Researcher: The target is a lysozyme inhibitor LprI family protein from Bacillaceae, or possibly one domain of it: YQLLEDYALNHQLWDGVLNEIYGVLKTILSEAEMNDLKNEQRQWIKDRDEKVEAMPGYEEAGSLGRAEKVEAKFQITKERCYELVNNYME

The starting design is an 88-residue minibinder: SPLLSKSRAEKFITKLKSIALILYSMIMKLIKRGFDKEKLEKLLKELDKTIKEIEELEKRPVTMEDIEKVKNKLKKILKKISRVAYAR

Predicted structure:
């Protein structure tokens, strides 16, 4: 129970960090580059959610499986934060 | 506020350190790109102070309130970085 709440809190935190980075990139990138990033970000969200959804731990794993999916979601989001900073703010 | 277990506290503190590293990288890259260096160096000093607070949390038992206070400081620094970027 606390494990799931802790992981959900971590995901909310990293989602906020991701959104702020995205906003800063609007001040750096050209309109064309930002349109490309917007499309890339939409696809990235779909890919992340599909990847997490495909993980085992739906009905078979119960609350532990749900916690593992939430953890994976924030780890993937954290990795994206590093990618955006490293690739687009250089 | 109840004390966090050592394991739980370490996991949260590790996450705070990771965010601080991202903020440090963002500040340095914005300086390099010619954003307002004076404001960004001030934010870097604020971030260094917050990193020291995170290190102090490792030395004692902590509550979730201790974690939230530092988390909120990092969020404020991030918003200030955004404001500097938007002001360009």
């Amino acid at each position: 129970y606390q494990l799931l709440e802790d992981y959900a809190l971590n995901h909310q935190l990293w989602d906020g960090v991701l959104n702020e980075i995205y906003g800063v990139l609007k001040t750096i990138l050209s309109e064309a580059e930002m349109n490309d990033l917007k499309n890339e970000q939409r696809q990235w969200i779909k890919d992340r959610d599909e990847k997490v959804e495909a993980m085992p731990g739906y009905e078979e794993a119960g609350s532990l499986g749900r916690a593992e999916k939430v953890e994976a979601k924030f780890q993937i989001t954290k990795e994206r934060c590093y990618e955006l900073v490293n690739n687009y703010m250089e | 506020s109840p004390l966090l277990s050592k394991s739980r506290a370490e996991k949260f503190i590790t996450k705070l350190k990771s965010i601080a590293l991202i903020l440090y990288s963002m500040i340095m890259k914005l300086i390099k790109r010619g954003f307002d260096k004076e404001k960004l160096e001030k934010l870097l000093k604020e971030l260094d102070k917050t990193i020291k607070e995170i290190e102090e949390l490792e030395k004692r038992p902590v509550t979730m309130e201790d974690i939230e206070k530092v988390k909120n400081k990092l969020k404020k620094i991030l918003k200030k970085i955004s404001r500097v970027a938007y002001a360009r």

How does it sit on the target?

Modeller: Its first and third helices lie against a largely helical surface. On helix 1, binder Ile19, Ile22 and Met26 cover a hydrophobic stretch that includes target Trp14, Val17, Ile21 and Val85. On either side, binder Arg8 and Lys29 form salt bridges with target Asp6 and Glu90, respectively. Helix 3 runs along the target from Leu13 past Glu20 to Thr27. All the structures and binding outcomes here are computed, not measured.

Researcher: Take that design as the baseline, to be replaced whenever a candidate ranks higher. Is the mutation Arg33→Ile beneficial, detrimental or neutral?

Modeller: Detrimental, by prediction. Arg33, on helix 1, rests against target Ile28 and hydrogen-bonds to the backbone of target Met89 and Glu90. An isoleucine side chain cannot make those bonds, which may explain the drop, though this candidate has no reliable placement on the target.

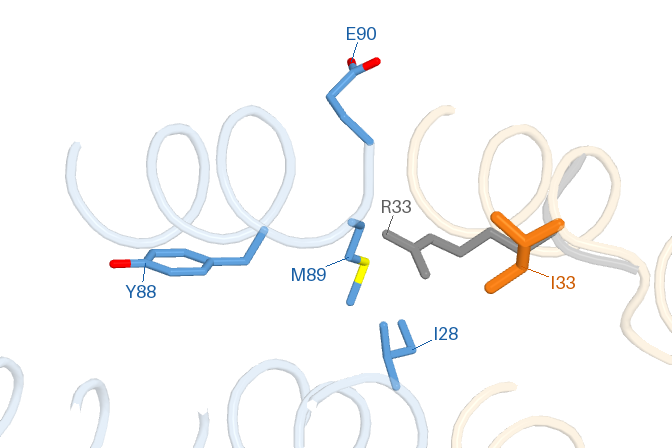
Binder Arg33→Ile is overlaid on the earlier design's pose, with the old side chain gray, the new one orange, and target Ile28, Tyr88, Met89 and Glu90 blue. Here and below, any dashes link polar atoms that lie close in one sampled model; the text follows the consensus of the predictions, so the two can differ.

Researcher: Can Arg33→Leu out-bind the baseline?

Modeller: No, it is predicted to fall short, and its position is also uncertain. Two hydrophobic replacements faring worse suggests that arginine's reach and polar tip matter here, so Arg33 stays.

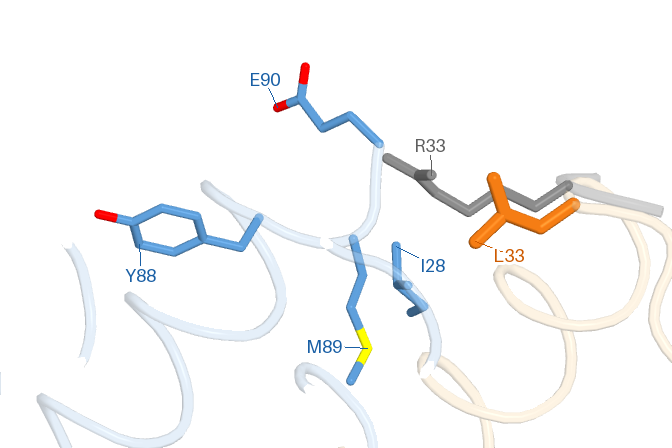
Binder Arg33→Leu is shown with target Ile28, Tyr88, Met89 and Glu90.

Researcher: Is Lys29→Leu something I'd regret ordering, binding-wise?

Modeller: Probably; predicted binding gets worse. Besides pairing with target Glu90, this helix 1 lysine lies against target Val85 and Met89. Leucine offers hydrocarbon but is shorter and uncharged. Its own contacts cannot be assigned with confidence.

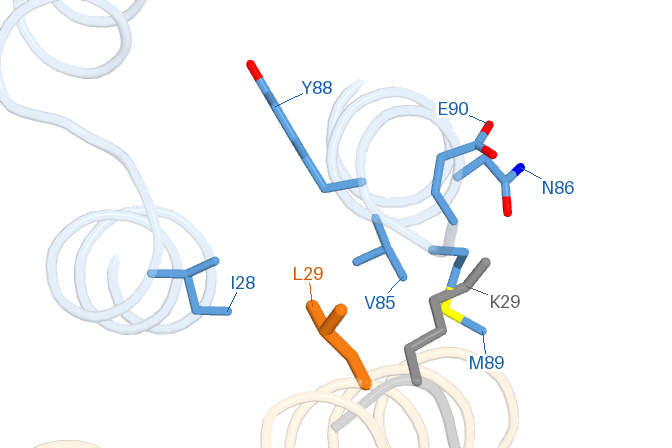
Binder Lys29→Leu is shown near target Val85, Met89 and Glu90.

Researcher: Which label fits Ile22→Gly?

Modeller: Detrimental, in the prediction. Ile22 sits midway along helix 1, against the rings of target Trp14 and Tyr82. Glycine removes the side chain and tends to loosen helices, and either effect could be why no convincing complex emerges.

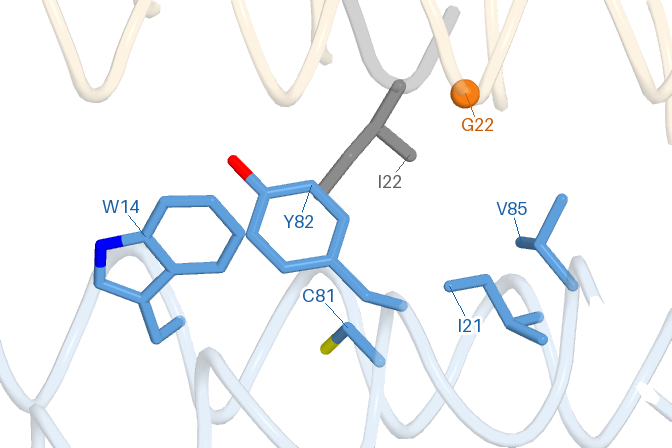
Binder Ile22→Gly appears with target Trp14, Ile21, Cys81, Tyr82 and Val85.

Researcher: Can Lys29→Trp beat the baseline?

Modeller: No, its modelled binding is weaker, with no dependable pose. Tryptophan has ample surface for target Val85 and Met89 but cannot form a salt bridge to Glu90. As with leucine, hydrophobic bulk seems a poor substitute for a flexible, charged chain.

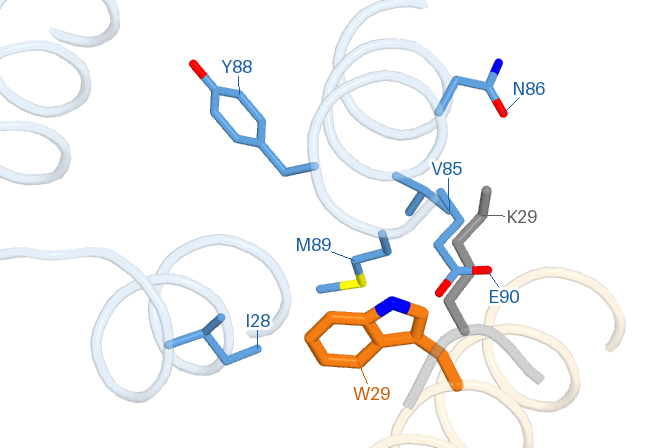
Binder Lys29→Trp appears with target Val85, Met89 and Glu90.

Researcher: Would I regret ordering Arg8→Lys?

Modeller: Probably; binding is expected to weaken. Arg8, early in helix 1, both touches target Asp6 and pairs with its charge. Lysine is also positive, so arginine's longer reach or broad, flat tip may be what counts. The new arrangement is too uncertain to confirm that.

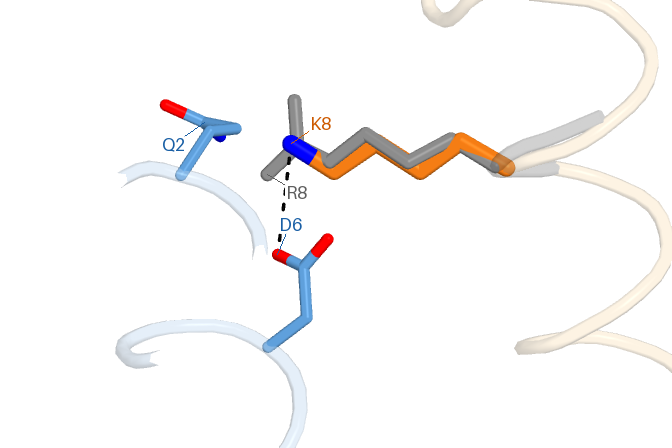
Binder Arg8→Lys is drawn beside target Gln2 and Asp6.

Researcher: How would you classify Leu30→Met?

Modeller: As detrimental to predicted binding. Leu30, on helix 1, makes a hydrophobic contact with target Ile28. Methionine is nonpolar too, but unbranched and more flexible, so it may fit less snugly. Without a trustworthy pose, the contacts don't settle the cause.

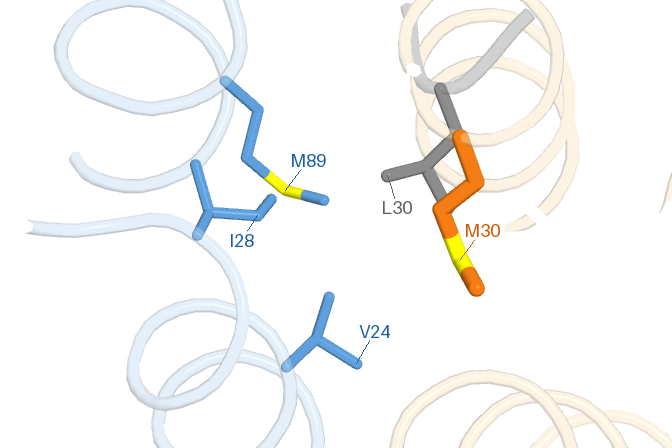
Binder Leu30→Met is shown with target Val24, Ile28 and Met89.

Researcher: Can Glu68→Asn out-bind the baseline?

Modeller: No, the prediction is roughly a tie. Glu68, on helix 3, only grazes target Leu9, and asparagine makes no consistent contact. There seems little to lose at this edge of the interface, and the baseline stands.

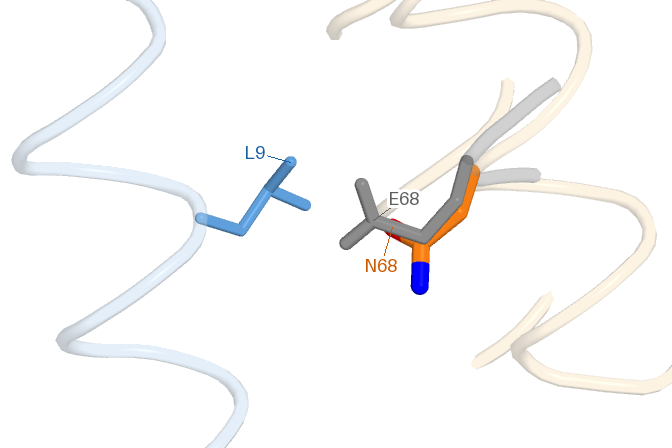
Binder Glu68→Asn is drawn with target Leu9.

Researcher: Is Leu30→Ser an order I'd regret?

Modeller: Probably; computed binding gets worse, and the binder's placement becomes doubtful. Small, polar serine is unlikely to replace leucine against target Ile28. Together with methionine, it suggests that both shape and hydrophobicity matter here.

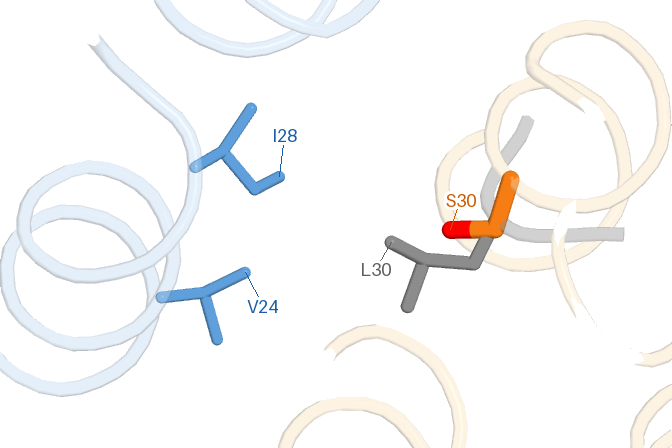
Binder Leu30→Ser appears beside target Val24 and Ile28.

Researcher: Choose a label for Ile22→Thr.

Modeller: Detrimental, as modelled, with the new contacts unresolved. Threonine is branched like isoleucine, but smaller and more polar. Like glycine, it probably supplies too little nonpolar surface for target Trp14 and Tyr82.

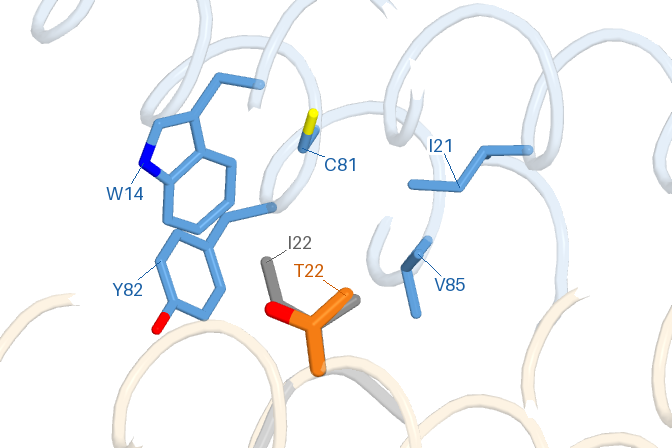
Binder Ile22→Thr is overlaid on the earlier design's pose, with target Trp14, Ile21, Cys81, Tyr82 and Val85.

Researcher: Can Ser18→Met outdo the baseline?

Modeller: No, it falls short in predicted binding. Ser18, on helix 1, tucks against target Trp14. The much longer methionine may crowd that spot, although there is no reliable complex in which to see a clash.

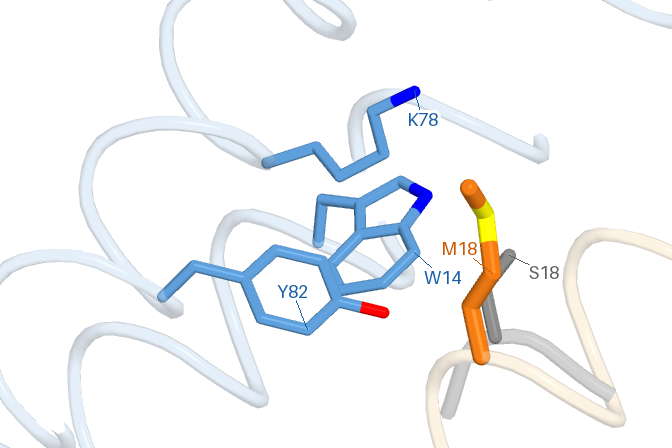
Binder Ser18→Met is shown with target Trp14, Lys78 and Tyr82.

Researcher: Would I regret ordering Thr14→Glu?

Modeller: No, it improves predicted binding. Thr14, on helix 1, has no lasting contact with the target, whereas glutamate forms a salt bridge with target Lys78. The added length and negative charge probably account for the gain. This candidate becomes the baseline.

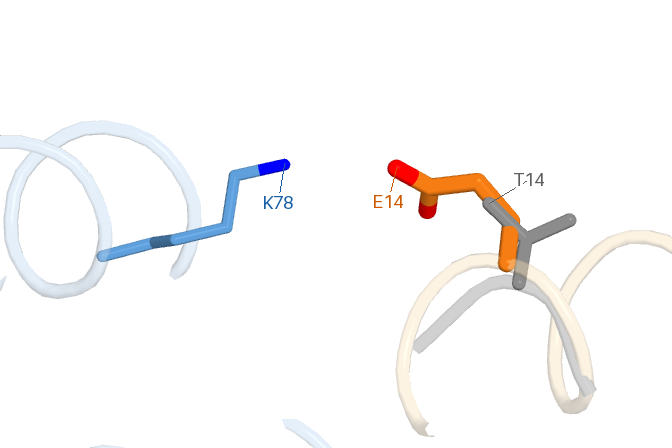
Binder Thr14→Glu is drawn beside target Lys78.

Researcher: With Glu14 in place, is Leu78→His beneficial, detrimental or neutral?

Modeller: Detrimental, by a large predicted margin. The binder's Leu78, on helix 3, presses against target Val17 and Glu20. Histidine's rigid, polar ring probably suits that packing poorly, and the candidate finds no credible docking position.

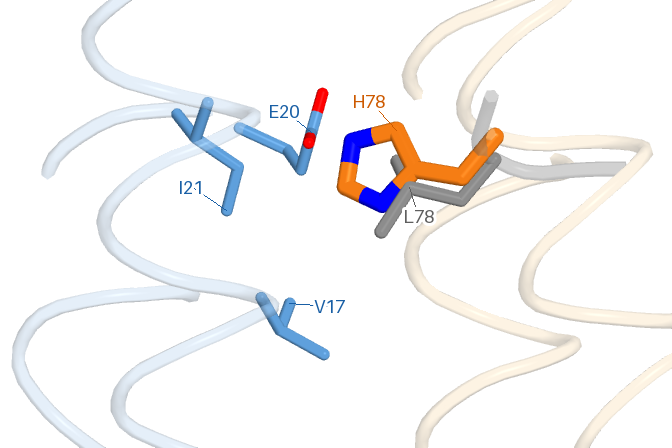
Binder Leu78→His appears with target Val17, Glu20 and Ile21.

Researcher: Can Ala85→Ser out-bind the baseline?

Modeller: No, it is expected to bind less well. Ala85, on helix 3, touches target Val24 and Thr27, while serine keeps only Thr27. The hydrogen bond from binder Ser82 to target Glu20 also disappears. A hydroxyl may be unwelcome beside the valine and disturb how this part of the helix sits.

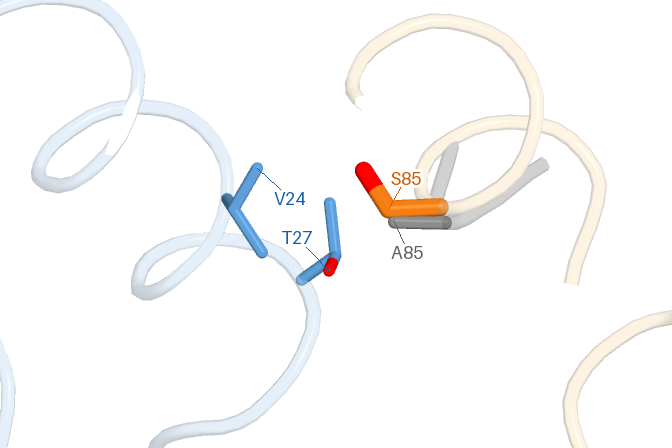
Binder Ala85→Ser is shown with target Val24 and Thr27.

Researcher: Is Lys29→Ala something I'd regret?

Modeller: Probably; modelled binding declines and the pose is unclear. In this baseline, binder Lys29 contacts target Val85 and Met89 without the salt bridge to Glu90. Its long chain therefore seems useful in itself, and alanine removes most of it.

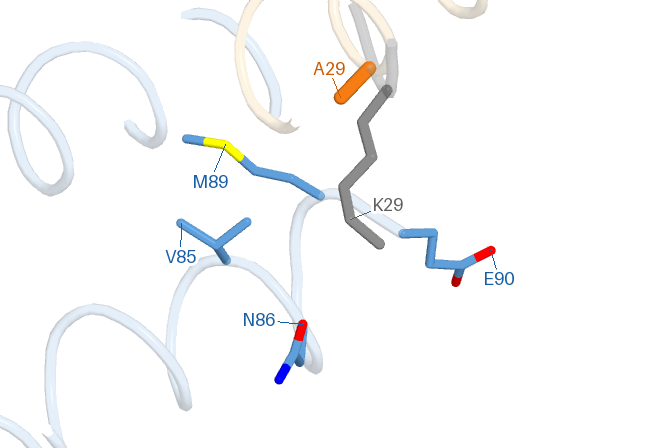
Binder Lys29→Ala is drawn with target Val85, Asn86, Met89 and Glu90.

Researcher: Which label goes to Lys11→Met?

Modeller: Beneficial, by prediction. Lys11, on helix 1, only brushes target Tyr7, while methionine settles against both Asp6 and Tyr7. A flexible, uncharged chain is plausibly a better neighbour for the aromatic ring. Met11 joins Glu14 in the baseline.

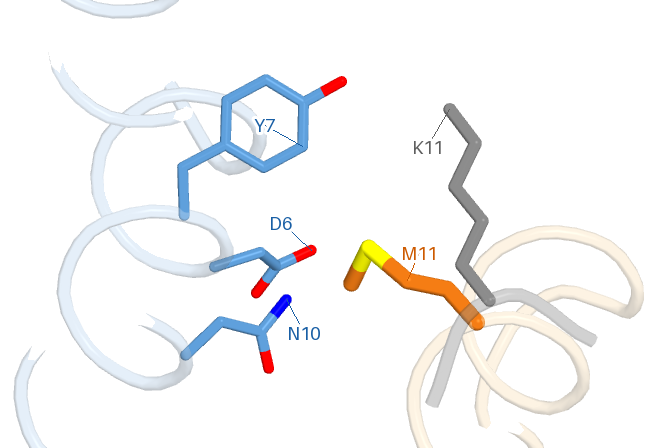
Binder Lys11→Met appears with target Asp6, Tyr7 and Asn10.

Researcher: Can Lys15→Gln beat that baseline?

Modeller: Yes, and the predicted gain is large. Lys15, on helix 1, lies against target Asn10 and Phe74 but puts its positive charge near target Lys78. Glutamine keeps that packing and hydrogen-bonds to target Trp14 and Lys78, apparently trading repulsion for attraction. Nearby, binder Ser18 gains a hydrogen bond to target Lys78 and contact with Tyr82, and binder Ile22 now reaches target Cys81. Gln15 is kept.

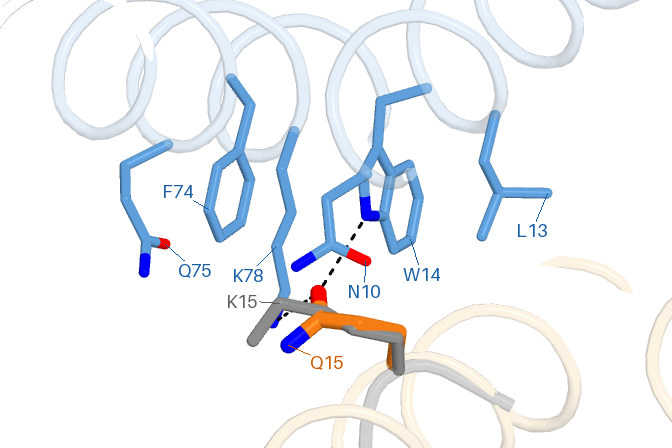
Binder Lys15→Gln is shown with target Asn10, Trp14, Phe74 and Lys78.

Researcher: Which candidate ranks highest overall?

Modeller: The one combining Thr14→Glu, Lys11→Met and Lys15→Gln. It is predicted to bind far better than the start, with a confidently modelled interface, although Glu14's salt bridge is not among its steady contacts. Its sequence is: SPLLSKSRAEMFIEQLKSIALILYSMIMKLIKRGFDKEKLEKLLKELDKTIKEIEELEKRPVTMEDIEKVKNKLKKILKKISRVAYAR

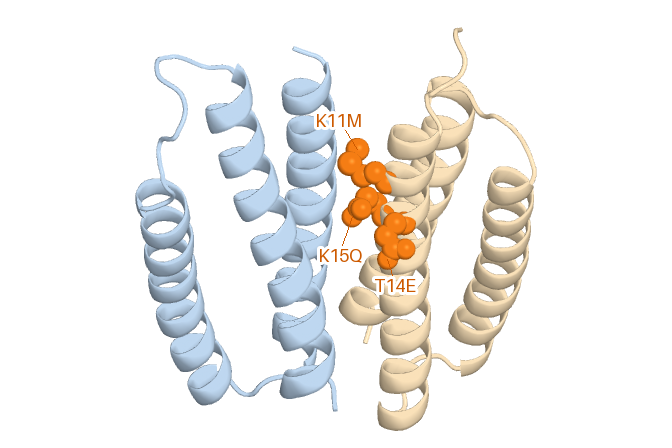
The whole final complex has the target in pale blue and the binder in pale orange, with the changed side chains Met11, Glu14 and Gln15 as orange spheres.

Researcher: So what does this target want from a binder?

Modeller: The predictions favor well-fitted nonpolar side chains along its hydrophobic stretch: binder Ile22 against target Trp14 and Tyr82, binder Leu78 against target Val17, binder Leu30 against target Ile28, and binder Ala85 against target Val24. Binder Ile19 and Met26 share that surface, though no mutation tests them. Farther out, binder Met11 adds packing against target Tyr7.

Around target Lys78, they favor acidic or neutral polar partners: glutamate at binder position 14, glutamine at 15 and a small serine at 18. Toward the ends of helix 1, they favor long, basic side chains, with binder Arg8 pairing with target Asp6, binder Lys29 lying across target Val85 and Met89, and binder Arg33 reaching the target backbone at Met89.

They argue against a positive charge at binder position 15, extra bulk at 18, and hydrophobic replacements at 29 or 33. They also disfavor polar side chains at 22, 30, 85 and especially 78. Even conservative swaps, such as lysine at 8 or methionine at 30, are expected to cost binding.